Interviewer: What surface does this minibinder cover on its target, an HTH marR-type domain-containing protein?

The target sequence: MNTTPRSQQPATTSAATAQRLQDAMKRLRARLRAESGQNATGLTATQLGVLASVVREGPVTAARLAALEHVTAQAIAQILAVLKAAGLVHSEPDPQDGRKKLISADPSATVLIDRLLTGRASFLARAIDQEVAPDEGEDVEKAIELLERLAEADLRAGGI

The starting binder: SDDDNAADVAASRRKYEKTQRIYDRAMQITLQAFEDARRNGGDGESRALVAALLILLLIAYDAFMNAKDELQAAEAQ

Structure prediction before any mutation:
């Protein structure tokens, strides 16, 4: 006969497990954002996503950026105004059509994006070294291999 | 304008709802994998599958929370 409260049980119900997972995901996401330095940029995730797209695809039109980020033309205009005020992007007339403007990243944007990616990777590497026990290392490796296979999968046959 | 703001909110809401559905499905799949691993005694194949699903769940959660932040910002305008 079980005489103890369930609070001492392992995660034995789907609801309790789901709550623990959500809490863990929330904490890990917050930690990754802090360790990357993303919070210190003063930029939102959407603004950083647009900036990364300009770094990757620039010179590029605002219309193209709106399509890439799945936002409205008004939203992109507001985001670009913030990024321009921060000195991260600039616009110039399109040499092929002077009525259009092309958005390009300033060098500071490339440095910023690189720093965020490096900070995130450094945290993950240290956390794995410190917290993944020797008997858990094979599970991590197998999970990485699965993700690599998913990334390279030819989905034509699978229909997903 | 009011029309432009309404379009921004509508787009952000659609993205929020899409990412929410993806996160909810990823959670359901992960919970099922936990139950399956528990029934199988926690063998290596089951544990590797759970670990992979936790990584995918984190990715889905991040996307969902980012979309939530975007919707809140659009609604505040």
């Amino acid at each position: 006969m079980n005489t103890t409260p369930r609070s001492q049980q392992p995660a034995t119900t789907s609801a309790a497990t789901a709550q623990r997972l959500q809490d863990a995901m929330k904490r890990l996401r917050a930690r990754l954002r802090a360790e990357s330095g993303q919070n210190a940029t003063g930029l939102t995730a959407t603004q950083l996503g647009v900036l990364a797209s300009v770094v990757r695809e620039g010179p590029v039109t605002a219309a193209r950026l709106a399509a890439l980020e799945h936002v409205t033309a008004q939203a992109i205009a507001q985001i670009l105004a913030v990024l321009k005020a921060a000195g991260l992007v600039h616009s110039e007339p399109d040499p092929q059509d002077g009525r259009k403007k092309l958005i390009s990243a300033d060098p500071s944007a490339t440095v910023l994006i690189d720093r965020l990616l490096t900070g995130r990777a450094s945290f993950l590497a240290r956390a794995i070294d410190q917290e993944v026990a020797p008997d858990e290392g094979e599970d991590v490796e197998k999970a990485i291999e699965l993700l690599e296979r998913l990334a390279e999968a030819d989905l034509r046959a699978g229909g997903i | 304008s009011d029309d432009d703001n309404a379009a921004d909110v509508a787009a952000s809401r659609r993205k929020y709802e899409k990412t929410q559905r993806i996160y909810d499905r990823a959670m359901q799949i992960t919970l099922q994998a936990f139950e399956d691993a528990r029934r199988n005694g926690g063998d290596g194949e089951s544990r590797a599958l759970v670990a992979a699903l936790l990584i995918l769940l984190l990715i889905a959660y991040d996307a969902f929370m980012n979309a939530k932040d975007e919707l809140q910002a659009a609604e505040a305008q």

Designer: Its two helices cover a largely hydrophobic surface formed by helices near the two ends of the target chain, and reach polar patches beyond it. The structures and binding outcomes here are all predicted from modelled interfaces, not measured. Each round is compared with the parent, the best design so far.

Interviewer: Does A51L improve complementarity with the target?

Designer: Yes, predicted binding improves, and this becomes the parent. On the binder's second helix, Ala51 only grazes target Ala143, whereas leucine packs against target Asp139, so its longer reach probably helps. Binder Tyr23 also gains a hydrogen bond to target Gln22.

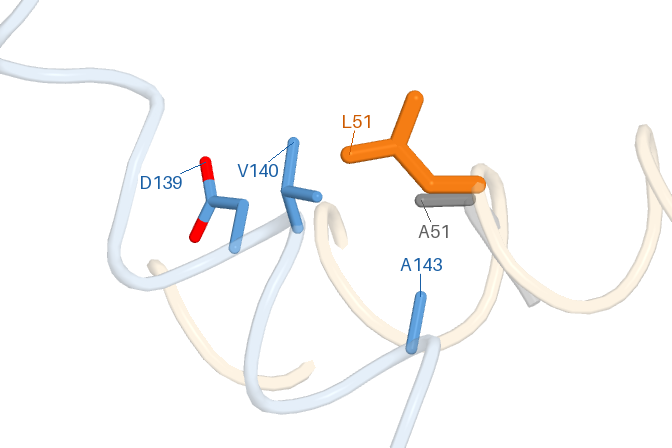
A51L, with the old side chain in gray, the new one in orange, and target Asp139, Val140 and Ala143 in blue. Throughout, dashed lines are the polar contacts of just the one model drawn; the text goes by what most predictions agree on, which may be fewer bonds.

Interviewer: Does the variant with G44H and L56W bind more tightly than the parent?

Designer: No, it is predicted to bind about as tightly, so the parent stays. In the second helix, Gly44 hardly reaches the target, while histidine meets target Glu138 and hydrogen-bonds to Asp139. Tryptophan, however, loses binder Leu56's contact with target Leu147. The effects may cancel.

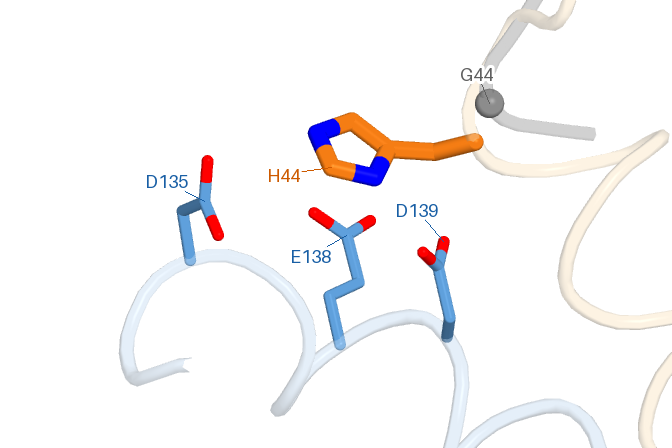
G44H near target Asp135, Glu138 and Asp139.

Interviewer: How does A48K change binding?

Designer: It erodes predicted binding. Binder Ala48 rests against target Lys142, where a long, like-charged side chain could crowd and repel. That is an inference, since the variant has no reliable placement.

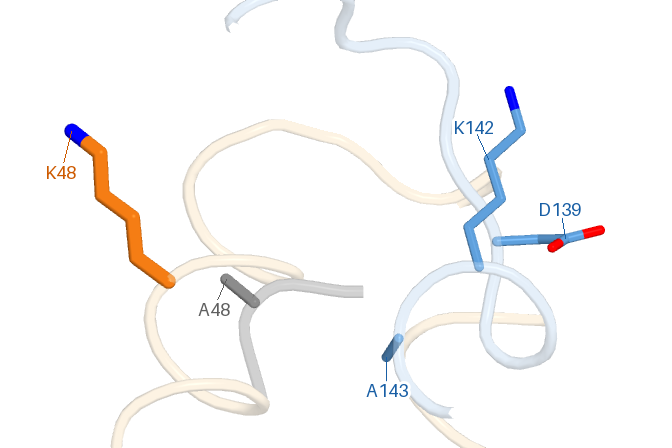
A48K near target Asp139, Lys142 and Ala143.

Interviewer: Does L57G improve the fit?

Designer: No, modelled binding worsens. Binder Leu57 lies against target Leu21 and Met25, but glycine only brushes Met25. On the binder's first helix, Tyr23, Met27 and Phe34 each lose a contact too, suggesting that the leucine supports the surrounding interface.

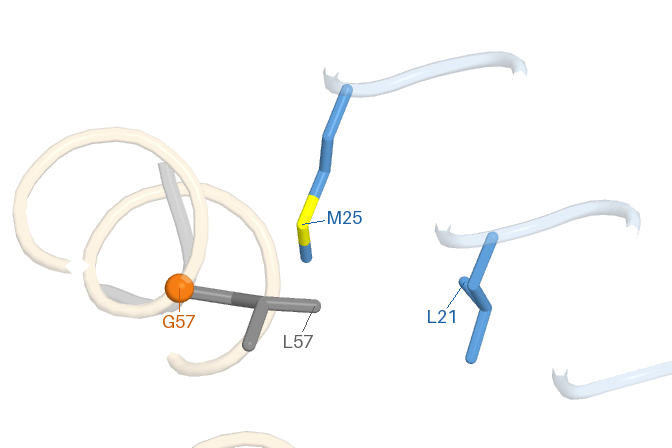
L57G beside target Leu21 and Met25.

Interviewer: Does the M27R variant hold the target more tightly?

Designer: No, far less tightly, by prediction. Met27 on the first helix nestles against target Ala18 and Leu21. The arginine's contacts are uncertain, but a charge probably suits this nonpolar patch poorly.

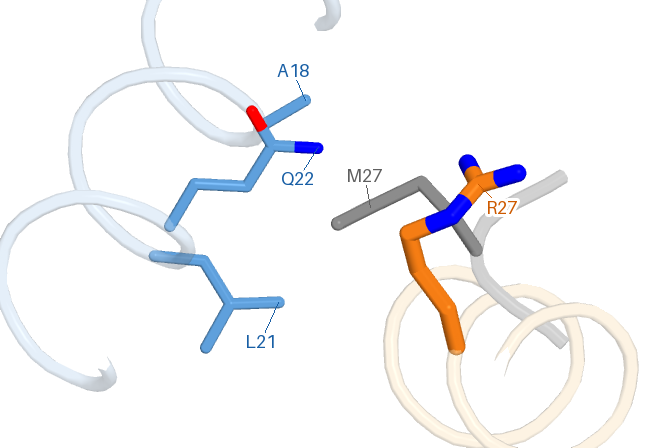
M27R with target Ala18, Leu21 and Gln22.

Interviewer: What does L58V do to binding?

Designer: It sharply erodes computed binding. Leu58 on the second helix touches target Met25 and Leu28. No dependable structure emerges for the variant, but valine is shorter and less favorable in helices, and may leave the site underfilled.

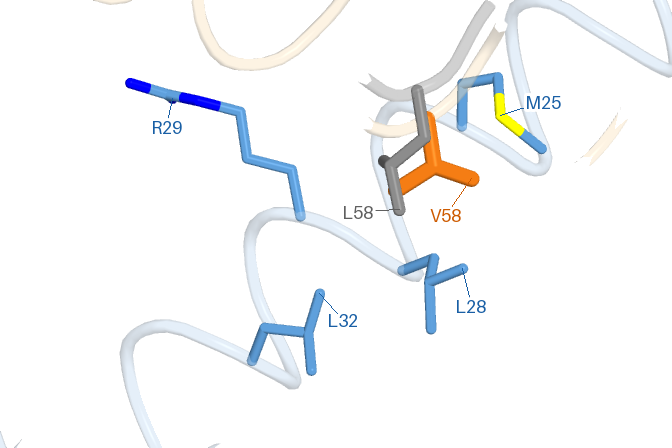
L58V among target Met25, Leu28, Arg29 and Leu32.

Interviewer: Is complementarity better with D69G?

Designer: No, predicted binding worsens. In this parent, binder Asp69 only skims target Arg29, and glycine makes no lasting contact. So small a difference explains little, though lost charge attraction or a floppier helix could contribute.

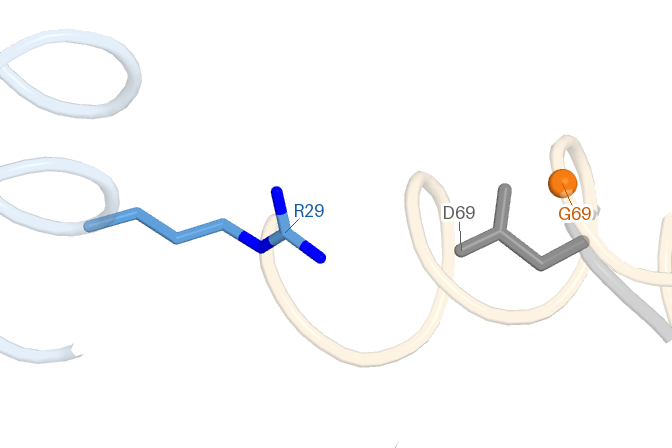
D69G near target Arg29.

Interviewer: Does the Y61S variant bind more tightly?

Designer: No, it is expected to bind far less tightly. Tyr61 on the second helix spreads across target Met25, Lys26 and Arg29. Serine presumably cannot cover that area, although the variant's binding geometry is unresolved.

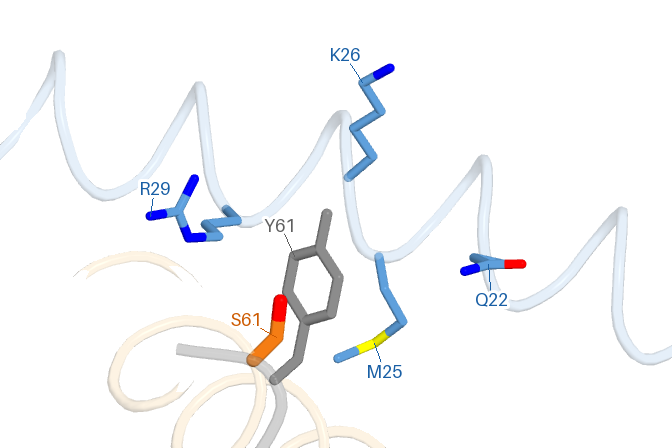
Y61S with target Gln22, Met25, Lys26 and Arg29.

Interviewer: How do I55L and D62N together change binding?

Designer: They erode it in the prediction, and the new contacts are unclear. In the parent, binder Ile55 meets target Leu147, and binder Asp62 forms a salt bridge with target Arg29. Neutral asparagine cannot keep that bridge, but either mutation could be responsible.

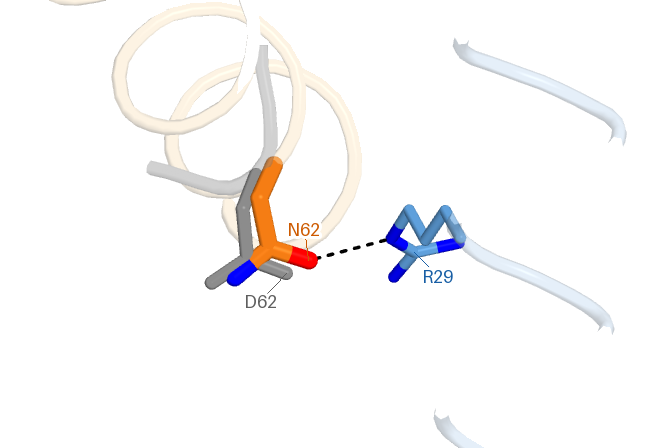
D62N beside target Arg29.

Interviewer: Does D8V improve the interface?

Designer: No, modelled binding is essentially unchanged, and the parent stays. Early in the first helix, Asp8 hydrogen-bonds to target Thr72 and touches both it and Gln74. Valine keeps only the Gln74 contact, so that hydrogen bond seems dispensable.

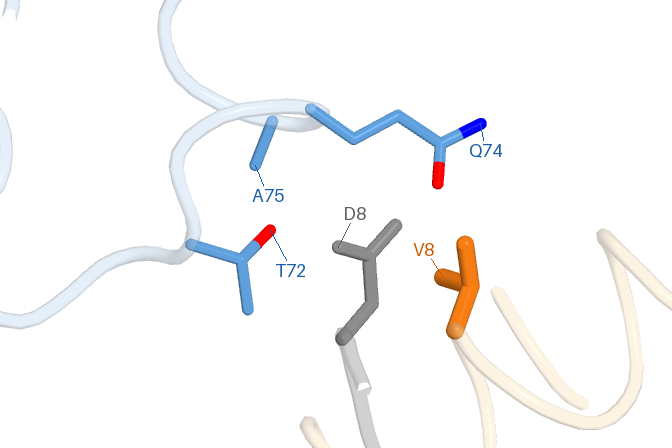
D8V near target Thr72, Gln74 and Ala75.

Interviewer: Is binding tighter with L31P and L57M?

Designer: No, it is predicted to be far weaker. Binder Leu31 sits on target Thr17 and Ala18, and binder Leu57 on target Leu21 and Met25. The variant cannot be placed with confidence. Proline may disrupt the first helix, but this round does not separate its effect from methionine's.

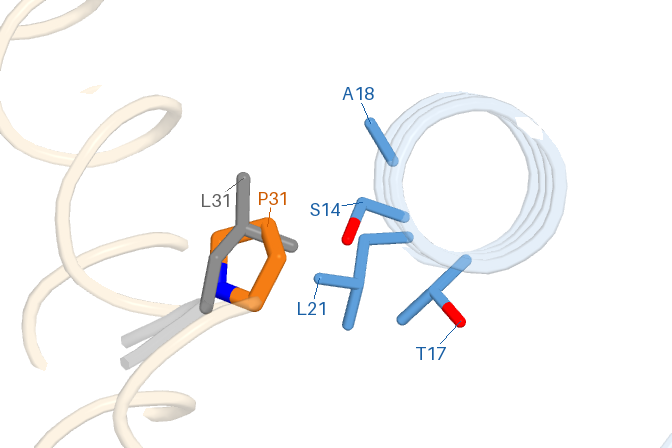
L31P with target Ser14, Thr17, Ala18 and Leu21.

Interviewer: Briefly, what do L58F and E70D do?

Designer: They greatly boost predicted binding, and both join A51L in the parent. Binder Phe58 keeps leucine's contacts with target Met25 and Leu28 and adds Arg29 and Leu32. Binder Asp70 touches and hydrogen-bonds to target Thr46, as the glutamate does. Elsewhere, binder Tyr23 gains packing with target Met25, while binder Leu57 and Asp62 lose packing with target Leu21 and Arg29, respectively. A ring filling hydrophobic space is a plausible explanation, though neither mutation appears alone.

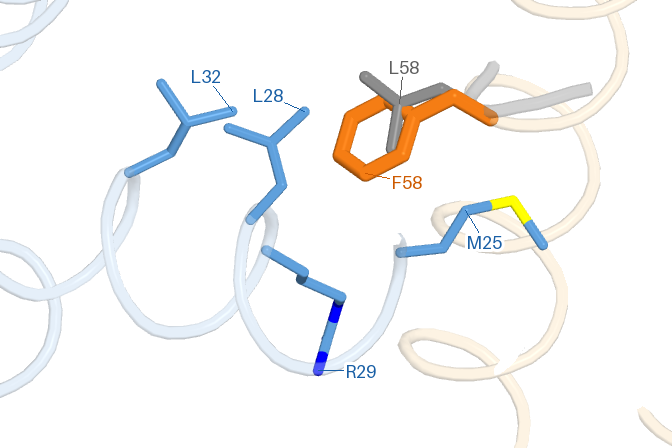
L58F among target Met25, Leu28, Arg29 and Leu32.

Interviewer: Does D4Q improve complementarity?

Designer: No, computed binding stays about the same. Near the binder's N-terminus, either side chain leans on target Gln74, so the charge seems to matter little.

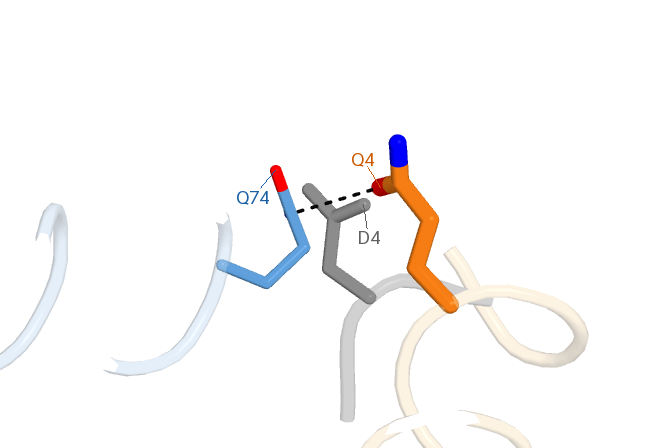
D4Q beside target Gln74.

Interviewer: Does the variant with A48S and F58Y bind more tightly?

Designer: No, about as tightly in the prediction. Binder Ser48 retains the contact with target Lys142, and binder Tyr58 meets the same residues as phenylalanine. The pair keeps one side chain small and the other aromatic, which may be why it is tolerated.

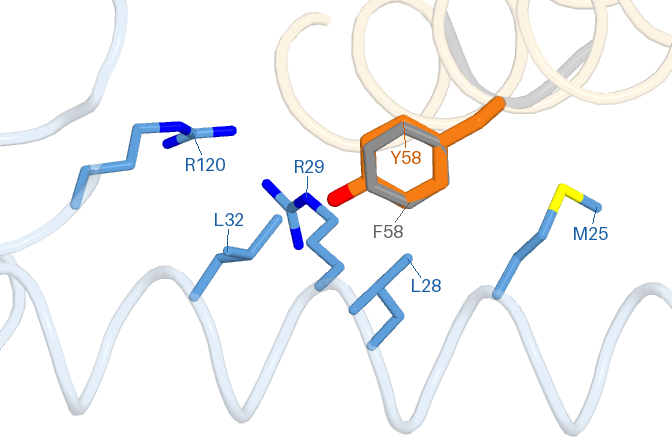
F58Y with target Met25, Leu28, Arg29, Leu32 and Arg120.

Interviewer: How does M65Q affect binding?

Designer: It leaves predicted binding roughly as is. Methionine and glutamine both lie against target Arg29 from the second helix, perhaps because their lengths are similar.

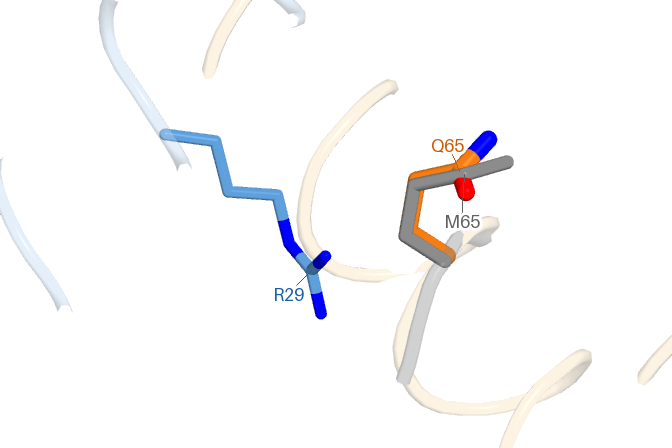
M65Q beside target Arg29.

Interviewer: Does L31V make for a better fit?

Designer: No, modelled binding is about level. Valine keeps leucine's contacts with target Thr17 and Ala18 and adds Ser14. Binder Met27 and Leu57 pick up target Gln22 and Leu21, respectively, and binder Glu35 hydrogen-bonds to target Thr17. Why these additions bring no benefit is unclear.

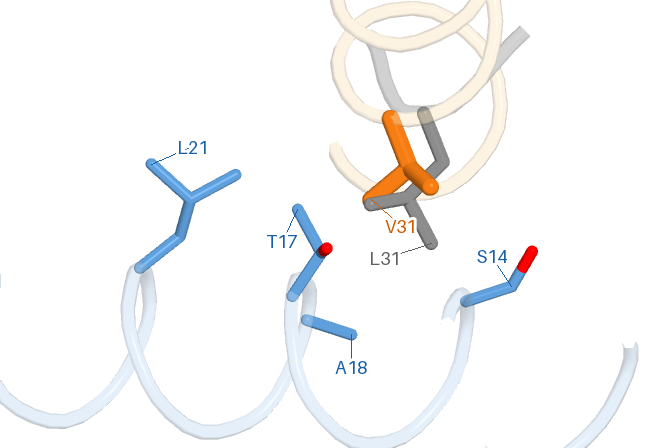
L31V with target Ser14, Thr17, Ala18 and Leu21.

Interviewer: Does the Y61A variant bind more tightly than the parent?

Designer: No, far less tightly, as modelled. Alanine retains target Met25 but loses Lys26 and Arg29. Binder Met65 gains target Lys26, yet binder Tyr23 loses its hold on target Gln22 and Met25. As with serine, a small side chain seems unable to replace the ring.

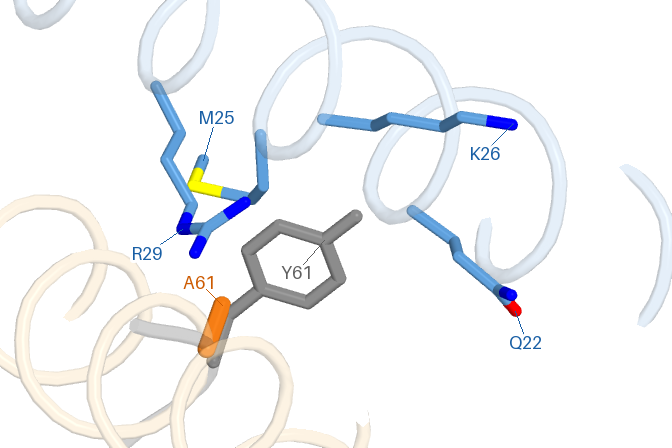
Y61A with target Gln22, Met25, Lys26 and Arg29.

Interviewer: What is the effect of Q20L?

Designer: It leaves expected binding much as it is. Neither residue at this first-helix position keeps a contact with the target. The parent still carries just A51L, L58F and E70D.

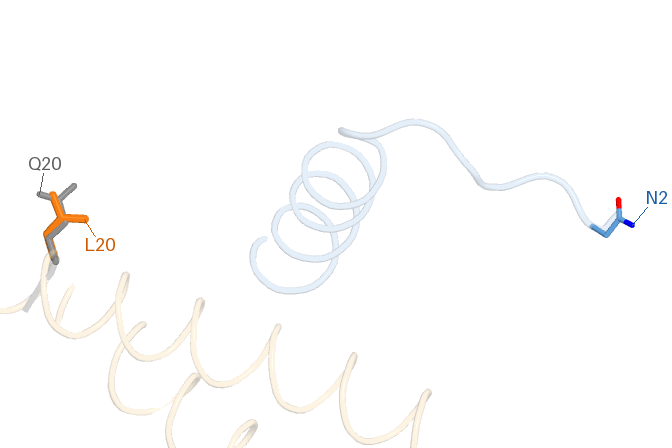
Q20L with target Asn2.

Interviewer: Does D8V improve complementarity on this parent?

Designer: Yes, predicted binding improves, and the mutation is kept. Here binder Asp8 merely grazes target Ala75, whereas valine packs against target Gln74, Ala75 and Gln78. Binder Asn5 also gains a hydrogen bond to that Gln78. The same mutation is neutral on the earlier parent, perhaps because there it sacrifices a hydrogen bond and gains no packing.

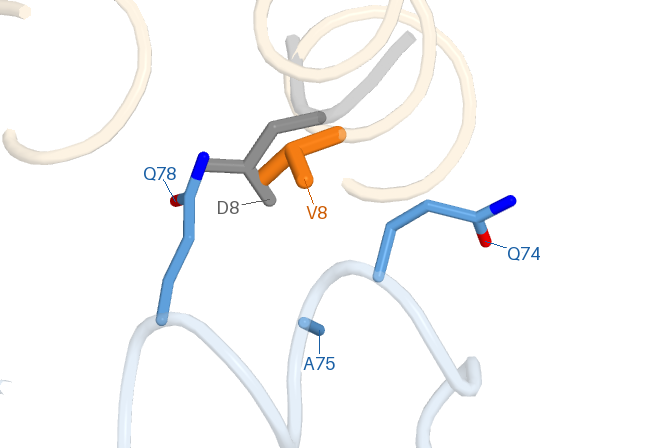
D8V near target Gln74, Ala75 and Gln78.

Interviewer: Which design is best overall?

Designer: The one carrying D8V, A51L, L58F and E70D. It has a confidently modelled interface and is predicted to bind far better than the start.

Its sequence: SDDDNAAVVAASRRKYEKTQRIYDRAMQITLQAFEDARRNGGDGESRALVLALLILLFIAYDAFMNAKDDLQAAEAQ

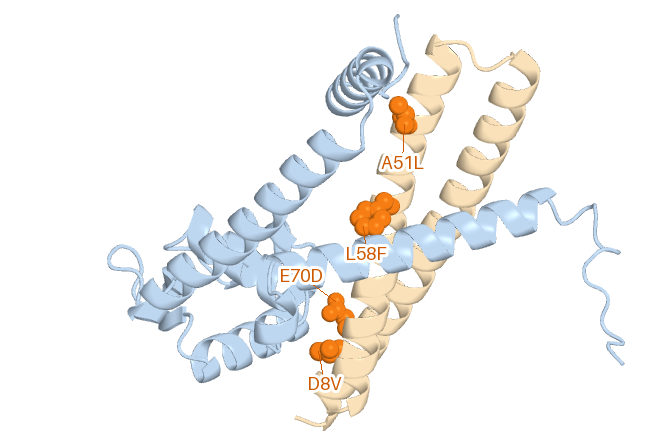
The final complex, with the target pale blue, the binder pale orange and the side chains that differ from the start as orange spheres.

Interviewer: So what does this target want from a binder?

Designer: The predictions favor broad packing on the target helix that runs through Leu21, Met25, Arg29 and Leu32. On the binder, that means Tyr61, probably an aromatic ring at 58, and hydrophobic side chains at 27 and 57. They also favor leucine at 51, a small residue at 48 and, once Phe58 and Asp70 are present, valine at 8. Acidic side chains at binder positions 62 and 69 appear to suit target Arg29, while 4, 20 and 65 tolerate the substitutions tried.

They disfavor shrinking binder residues 57, 58 or 61, placing a positive charge at 27 or 48, and putting glycine at 69 or, probably, proline at 31. Extra contacts alone do not guarantee better predicted binding, and a mutation's value can depend on its parent.